The surface this nanobody covers is a patch of beta strands and neighboring loops on a Burkholderiales protein annotated as a pilus formation protein N-terminal domain-containing protein. All the structures and binding outcomes here come from prediction, and none has been measured.

Target sequence: MNRVLRTNSMRSASFRLGLAMLLCWMSAGMAQAQLQRLFPSGSLKGMASFGSWPDITINCVPYTLGPGVRVLDAEQRVVLTGQLPGLESAVVFLRDASGSVFRVWLVSPKDPSLATVPNAASNCGFGAG

Starting nanobody (VHH, 121 residues): QVQLVESGGGLVQAGGSLRLSCAASGYIRSILGMGWFRQAPGKEREGVAAMSWSFGNTLYADSVKGRFTISRDKGKNTVYLQMDSLKPEDTATYYCAAKVIVSPRDVELHWGQGTQVTVSS

The predicted pose of the binder on its target:
Amino acid sequence: MNRVLRTNSMRSASFRLGLAMLLCWMSAGMAQAQLQRLFPSGSLKGMASFGSWPDITINCVPYTLGPGVRVLDAEQRVVLTGQLPGLESAVVFLRDASGSVFRVWLVSPKDPSLATVPNAASNCGFGAG
Amino acid sequence: QVQLVESGGGLVQAGGSLRLSCAASGYIRSILGMGWFRQAPGKEREGVAAMSWSFGNTLYADSVKGRFTISRDKGKNTVYLQMDSLKPEDTATYYCAAKVIVSPRDVELHWGQGTQVTVSS
Repeated sequence: MNRVLRTNSMRSASFRLGLAMLLCWMSAGMAQAQLQRLFPSGSLKGMASFGSWPDITINCVPYTLGPGVRVLDAEQRVVLTGQLPGLESAVVFLRDASGSVFRVWLVSPKDPSLATVPNAASNCGFGAG
Repeated sequence: QVQLVESGGGLVQAGGSLRLSCAASGYIRSILGMGWFRQAPGKEREGVAAMSWSFGNTLYADSVKGRFTISRDKGKNTVYLQMDSLKPEDTATYYCAAKVIVSPRDVELHWGQGTQVTVSS
């Protein structure tokens, strides 16, 4: 019984291995693109606290989230607006011409890509004079 | 209007302890930080301890490090100052301060009325 079935099984296994390697490379390409992000010009970094919509403070400075704002986690997934109140995180953020925040990236404070991002102004001190 | 209500002051012997409390109330959108200042007679007001609200970063005057501990209860809008190993030079009026947002983009600094701390020899 069937030497031909064994030969076909080996060719099928090689074909499946080739397909698996191809799919692996496609997935790795997407992960590499995410790991090499540069932040847009005009981005700032700070420590953010999300209040009730649309409130956000960054380095103790109050800002307003714009109605079209996107908040992205470390995996570039959108954080739903209903999940924002009470969230506290290091961020990179970008304002529009009106001064409203229209992009926020949730980051680790130890992320080496932050080295080139300027700090947002701080108002955390008590020297208001 | 924002109000700061201080409590816990009093007379204590040197080496003793006191715990000050300050509750913020009124029309507050968010608290950015709270802290404690003190003023002895004939001296300038000086910072004692401060705490950022969201992240809990602390700052202490060198003269109180290791003896005083600032803490907060976010749910009660309250800051505390645990004062241990008190010395006669800690005698002062202690003032609570709060940095708050009351309307969008407006940051305000508010002060309590002060509470007396007297440390006897």

Numbering runs sequentially along each chain, with no antibody scheme applied. In the starting model, binder residues F37, A50, A97, K99 and L109 gather around target F126, in a loop near the C-terminus. Binder I101 and V107 rest on target P62, and binder L32 lies against target T57 and C60. Binder S54 and F55 cover target M47, A48, S49 and E88. Salt bridges join binder R29 to target D55 and binder K74 to target E88. Each step makes one substitution in the best design so far and is compared with that design.

Step 1 is L109->N, after which predicted binding to the target is reduced. The CDR3 leucine lies against target F126, and with asparagine the binder has no reliable placement. The two side chains are similar in size, so the likely problem is a polar amide where the phenylalanine had a hydrocarbon neighbor. L109 stays.

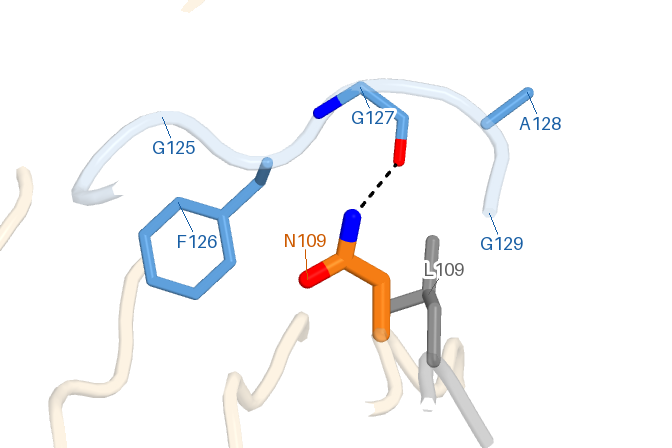
Binder L109->N beside target G125 to G129, with the old side chain in gray, the new one in orange and target residues in blue. In every panel, a dashed line is a polar contact in that particular model; some don't hold up in repeat predictions, and the text doesn't count them.

In step 2, the computed effect of S54->L on binding is strongly detrimental. This CDR2 serine hydrogen bonds to target S49 and sits against target E88, whereas the leucine variant yields no trustworthy complex. Leucine both removes the hydroxyl and adds bulk beside polar groups, and either could be responsible. The serine is kept.

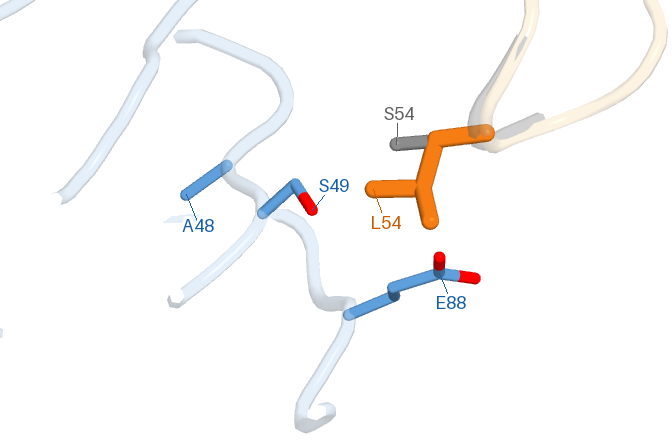
S54->L, with the variant laid onto the earlier design's pose, near target A48, S49 and E88.

Carrying S30->K in step 3, the binder is predicted to be stronger than the best design so far. The CDR1 serine only grazes target T57, while lysine lies against T57 and hydrogen bonds to target S49. Reach probably explains the gain, since a long aliphatic stem can cover a threonine and still deliver an amino group to a nearby partner. K30 is carried forward.

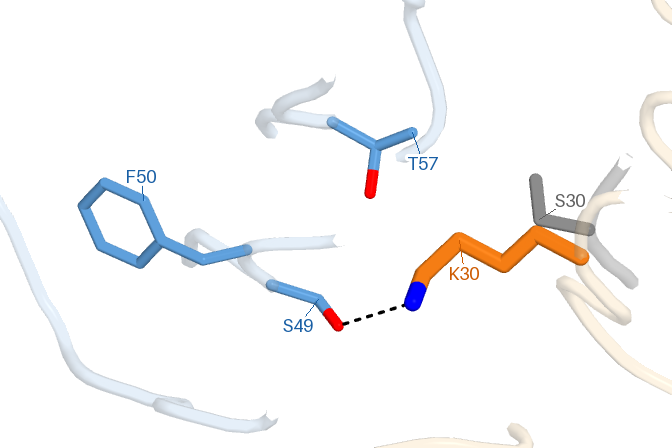
S30->K with target S49, F50 and T57.

With L109->V in step 4, the modelled affinity stays about where it was. Valine touches target F126, just as leucine does. Taken with the asparagine result, this suggests that nonpolar character matters more here than exact length. The design retains leucine.

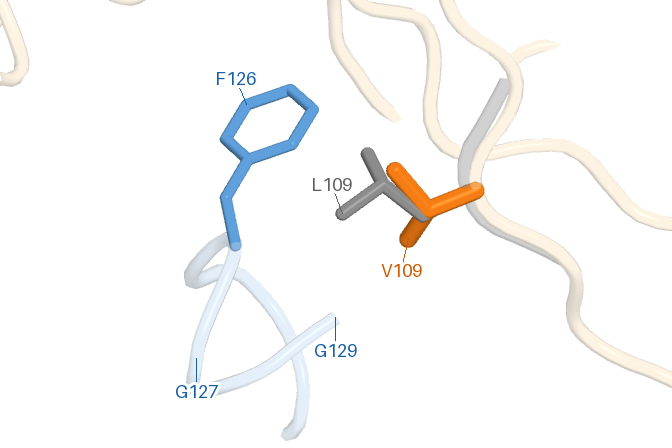
L109->V with target F126, G127 and G129.

When introduced in step 5, G33->Y severely impairs predicted binding. The CDR1 glycine makes only a glancing contact with target F126, and the tyrosine variant cannot be placed on the target with any certainty. A large, rigid ring may simply not fit so close to the target's own. The substitution is dropped.

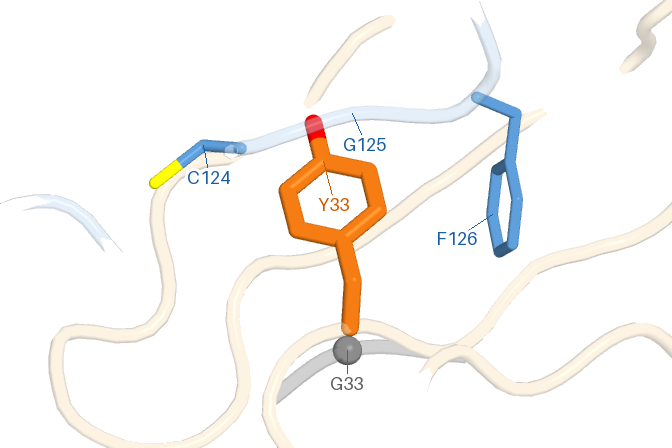
G33->Y with target C124, G125 and F126.

Step 6 is R29->Y, and binding after this substitution is expected to be weaker. The CDR1 arginine forms a salt bridge with target D55, while tyrosine hydrogen bonds to D55 and to the backbone of target S52. Elsewhere, binder K30 and L32 lose their packing against target T57, and binder S54 loses its hydrogen bond to target S49. The new bonds apparently do not repay the lost charge pair and the disturbance nearby, so R29 remains.

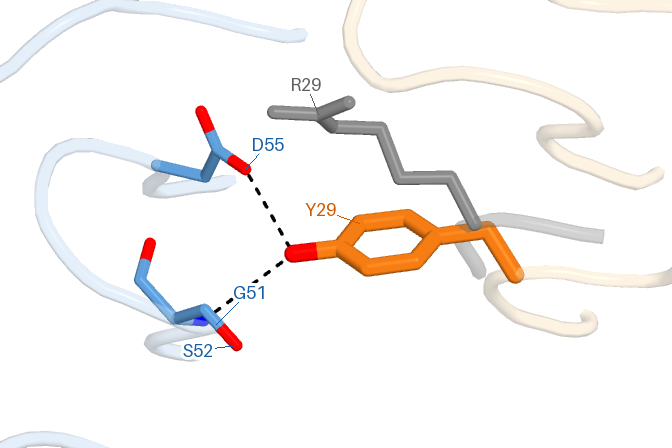
R29->Y with target G51, S52 and D55.

In step 7, the effect of L32->I on predicted binding is very unfavorable. Leucine at this CDR1 position spans target T57 and C60, but isoleucine keeps only C60. Because the two residues are isomers, shape is the likely cause: isoleucine branches next to the backbone and distributes its bulk differently. Leucine is retained.

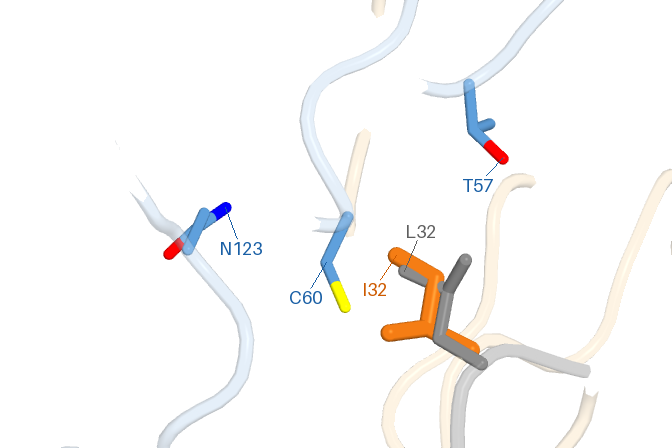
L32->I with target T57, C60 and N123.

Carrying V107->W in step 8, the nanobody is computed to be a far weaker binder than the best design so far. The CDR3 valine rests on target P62, whereas tryptophan settles against target N123. Binder F55 also loses a contact with target S89. The indole may be too large to take valine's place on the proline, and the change in CDR2 hints at a shift in how the binder sits. V107 stays.

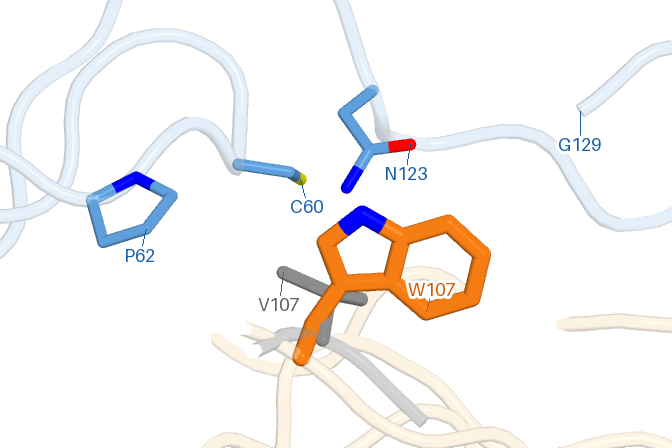
V107->W with target C60, P62, N123 and G129.

With I101->D in step 9, the predicted affinity falls sharply. This isoleucine is the other CDR3 residue on target P62, and with aspartate no dependable binding arrangement emerges. A proline ring offers neither a positive charge nor a hydrogen bond donor, so a carboxylate pressed against it would probably give up water for little return. The isoleucine is kept.

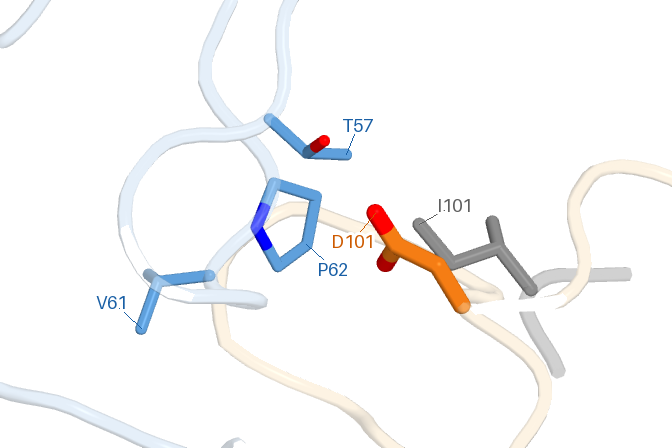
I101->D, with the variant laid onto the earlier design's pose, near target T57, V61 and P62.

When introduced in step 10, L32->V impairs modelled binding. Like isoleucine, valine holds on to target C60 but gives up leucine's contact with target T57, again suggesting that branching next to the backbone fits poorly. The contacts do not show why valine costs less than isoleucine. L32 remains.

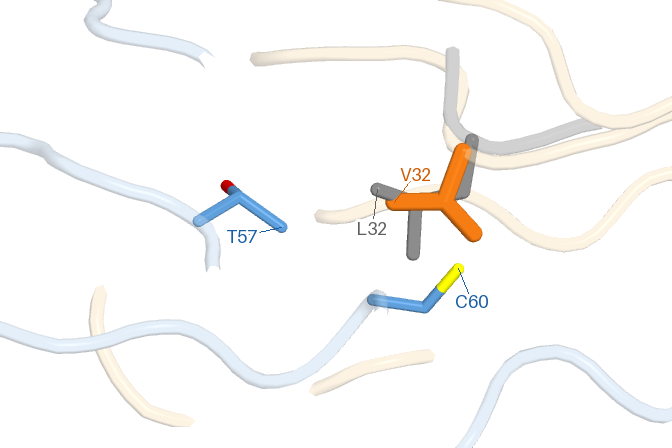
L32->V with target T57 and C60.

Step 11 is A50->H, after which predicted binding is improved. Both the old and the new CDR2 side chain touch target F126, so the contacts alone do not explain the difference. One plausible reading is that an imidazole ring offers the phenyl ring more surface than a methyl group does. H50 joins K30 in the best design so far.

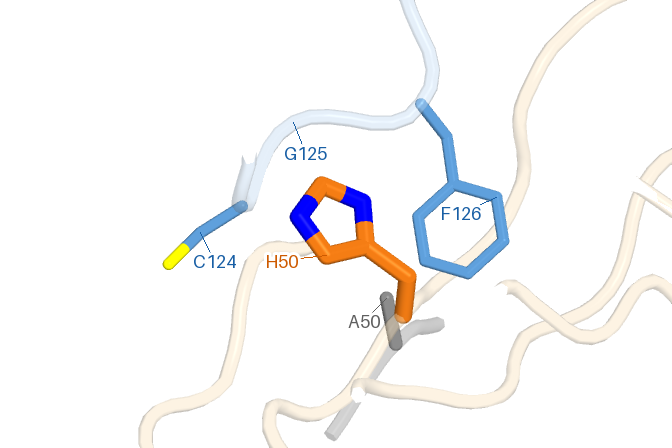
A50->H with target C124, G125 and F126.

In step 12, the computed effect of F55->E on binding is highly detrimental. The CDR2 phenylalanine spreads across target M47, A48, E88 and S89, while glutamate leaves the binder's position uncertain. The likely costs are the loss of a broad packing surface and a new negative charge beside target E88. F55 is kept.

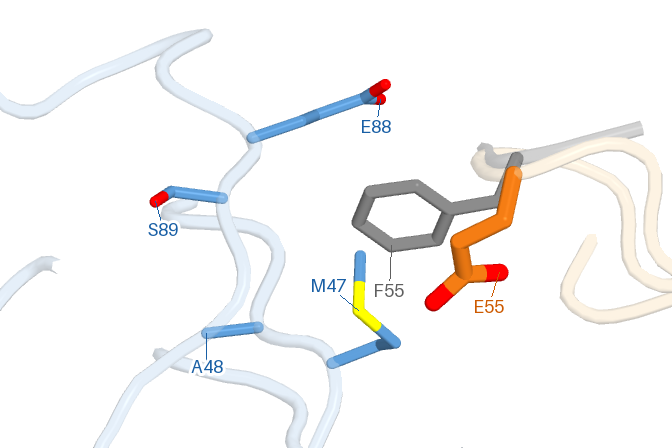
F55->E with target M47, A48, E88 and S89.

Carrying K99->F in step 13, the nanobody is expected to bind much more weakly than the best design so far. The CDR3 lysine hydrogen bonds to the backbone of target N123 and G125 and to the N123 side chain, while also lying against target F126. The phenylalanine variant gives no convincing complex, plausibly because its ring adds bulk and can donate none of those bonds. K99 stays.

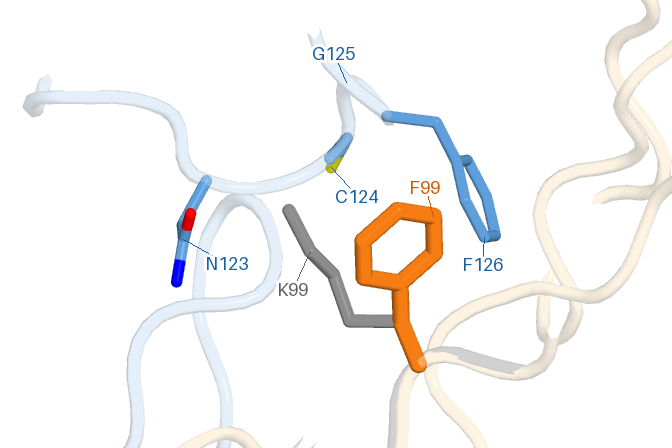
K99->F, with the variant laid onto the earlier design's pose, near target N123 to F126.

With L32->V in step 14, now in a binder containing H50, the predicted affinity falls. Valine again touches target C60 without reaching T57, so the preference for leucine appears to survive the change in CDR2. The substitution is dropped.

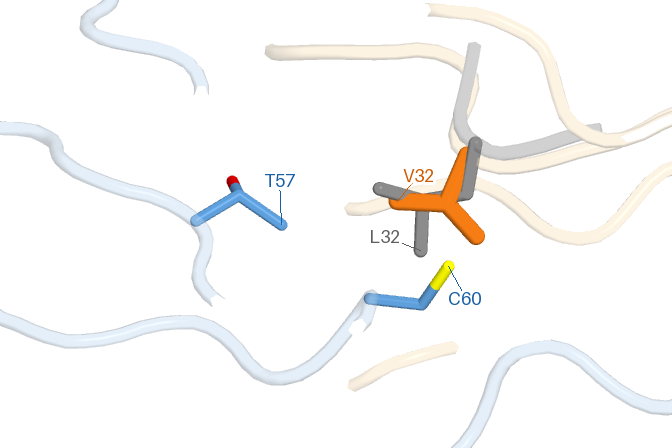
L32->V beside target T57 and C60.

When introduced in step 15, G33->V improves predicted binding. Valine sits against target F126, which glycine only brushes, although binder K99 loses its hydrogen bond to the backbone of target N123. Given the tyrosine result, there is probably a small gap here that valine fills and a large ring overfills. V33 is kept.

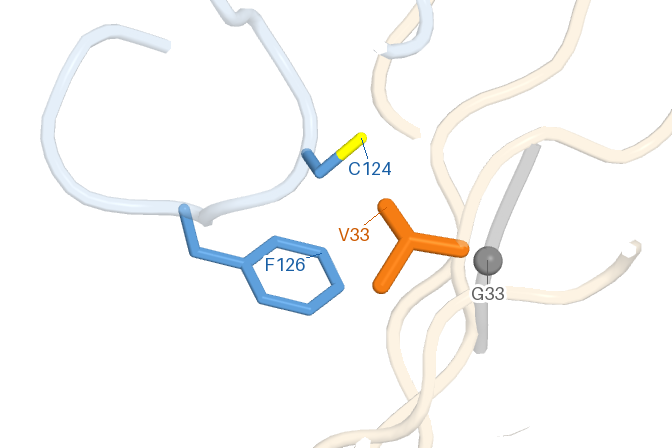
G33->V with target C124 and F126.

The best design overall carries S30->K, G33->V and A50->H. It is predicted to bind far better than the starting nanobody, and its interface is modelled with confidence.

Final nanobody: QVQLVESGGGLVQAGGSLRLSCAASGYIRKILVMGWFRQAPGKEREGVAHMSWSFGNTLYADSVKGRFTISRDKGKNTVYLQMDSLKPEDTATYYCAAKVIVSPRDVELHWGQGTQVTVSS

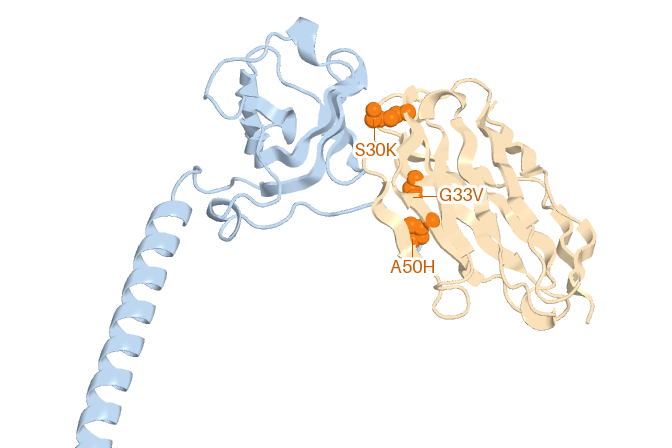
The whole final complex, with the target in pale blue, the binder in pale orange and the side chains that differ from the start as orange spheres.

Against this target, the predictions favor a binder that closely surrounds target F126, here with V33, F37, H50, A97, K99 and L109. They prefer a compact nonpolar side chain at binder position 33, histidine over alanine at 50, leucine or valine at 109, and lysine at 99 to hydrogen bond to the target loop. Target P62 is best served by modest aliphatic residues at binder positions 101 and 107.

Along the strands, the favored binder residues are R29 paired with target D55, K30 reaching target S49 and T57, L32 spanning target T57 and C60, a small polar S54 bonding to target S49 and E88, and an aromatic F55 covering the adjacent surface. The final model also links binder K74 to target E88 and binder R105 to target T64, though no step tests either. The predictions argue against polar or acidic replacements for the nonpolar contacts at binder positions 55, 101 and 109, excess bulk at 33, 54 and 107, beta branching at 32, and aromatic rings in place of the positive charges at 29 and 99.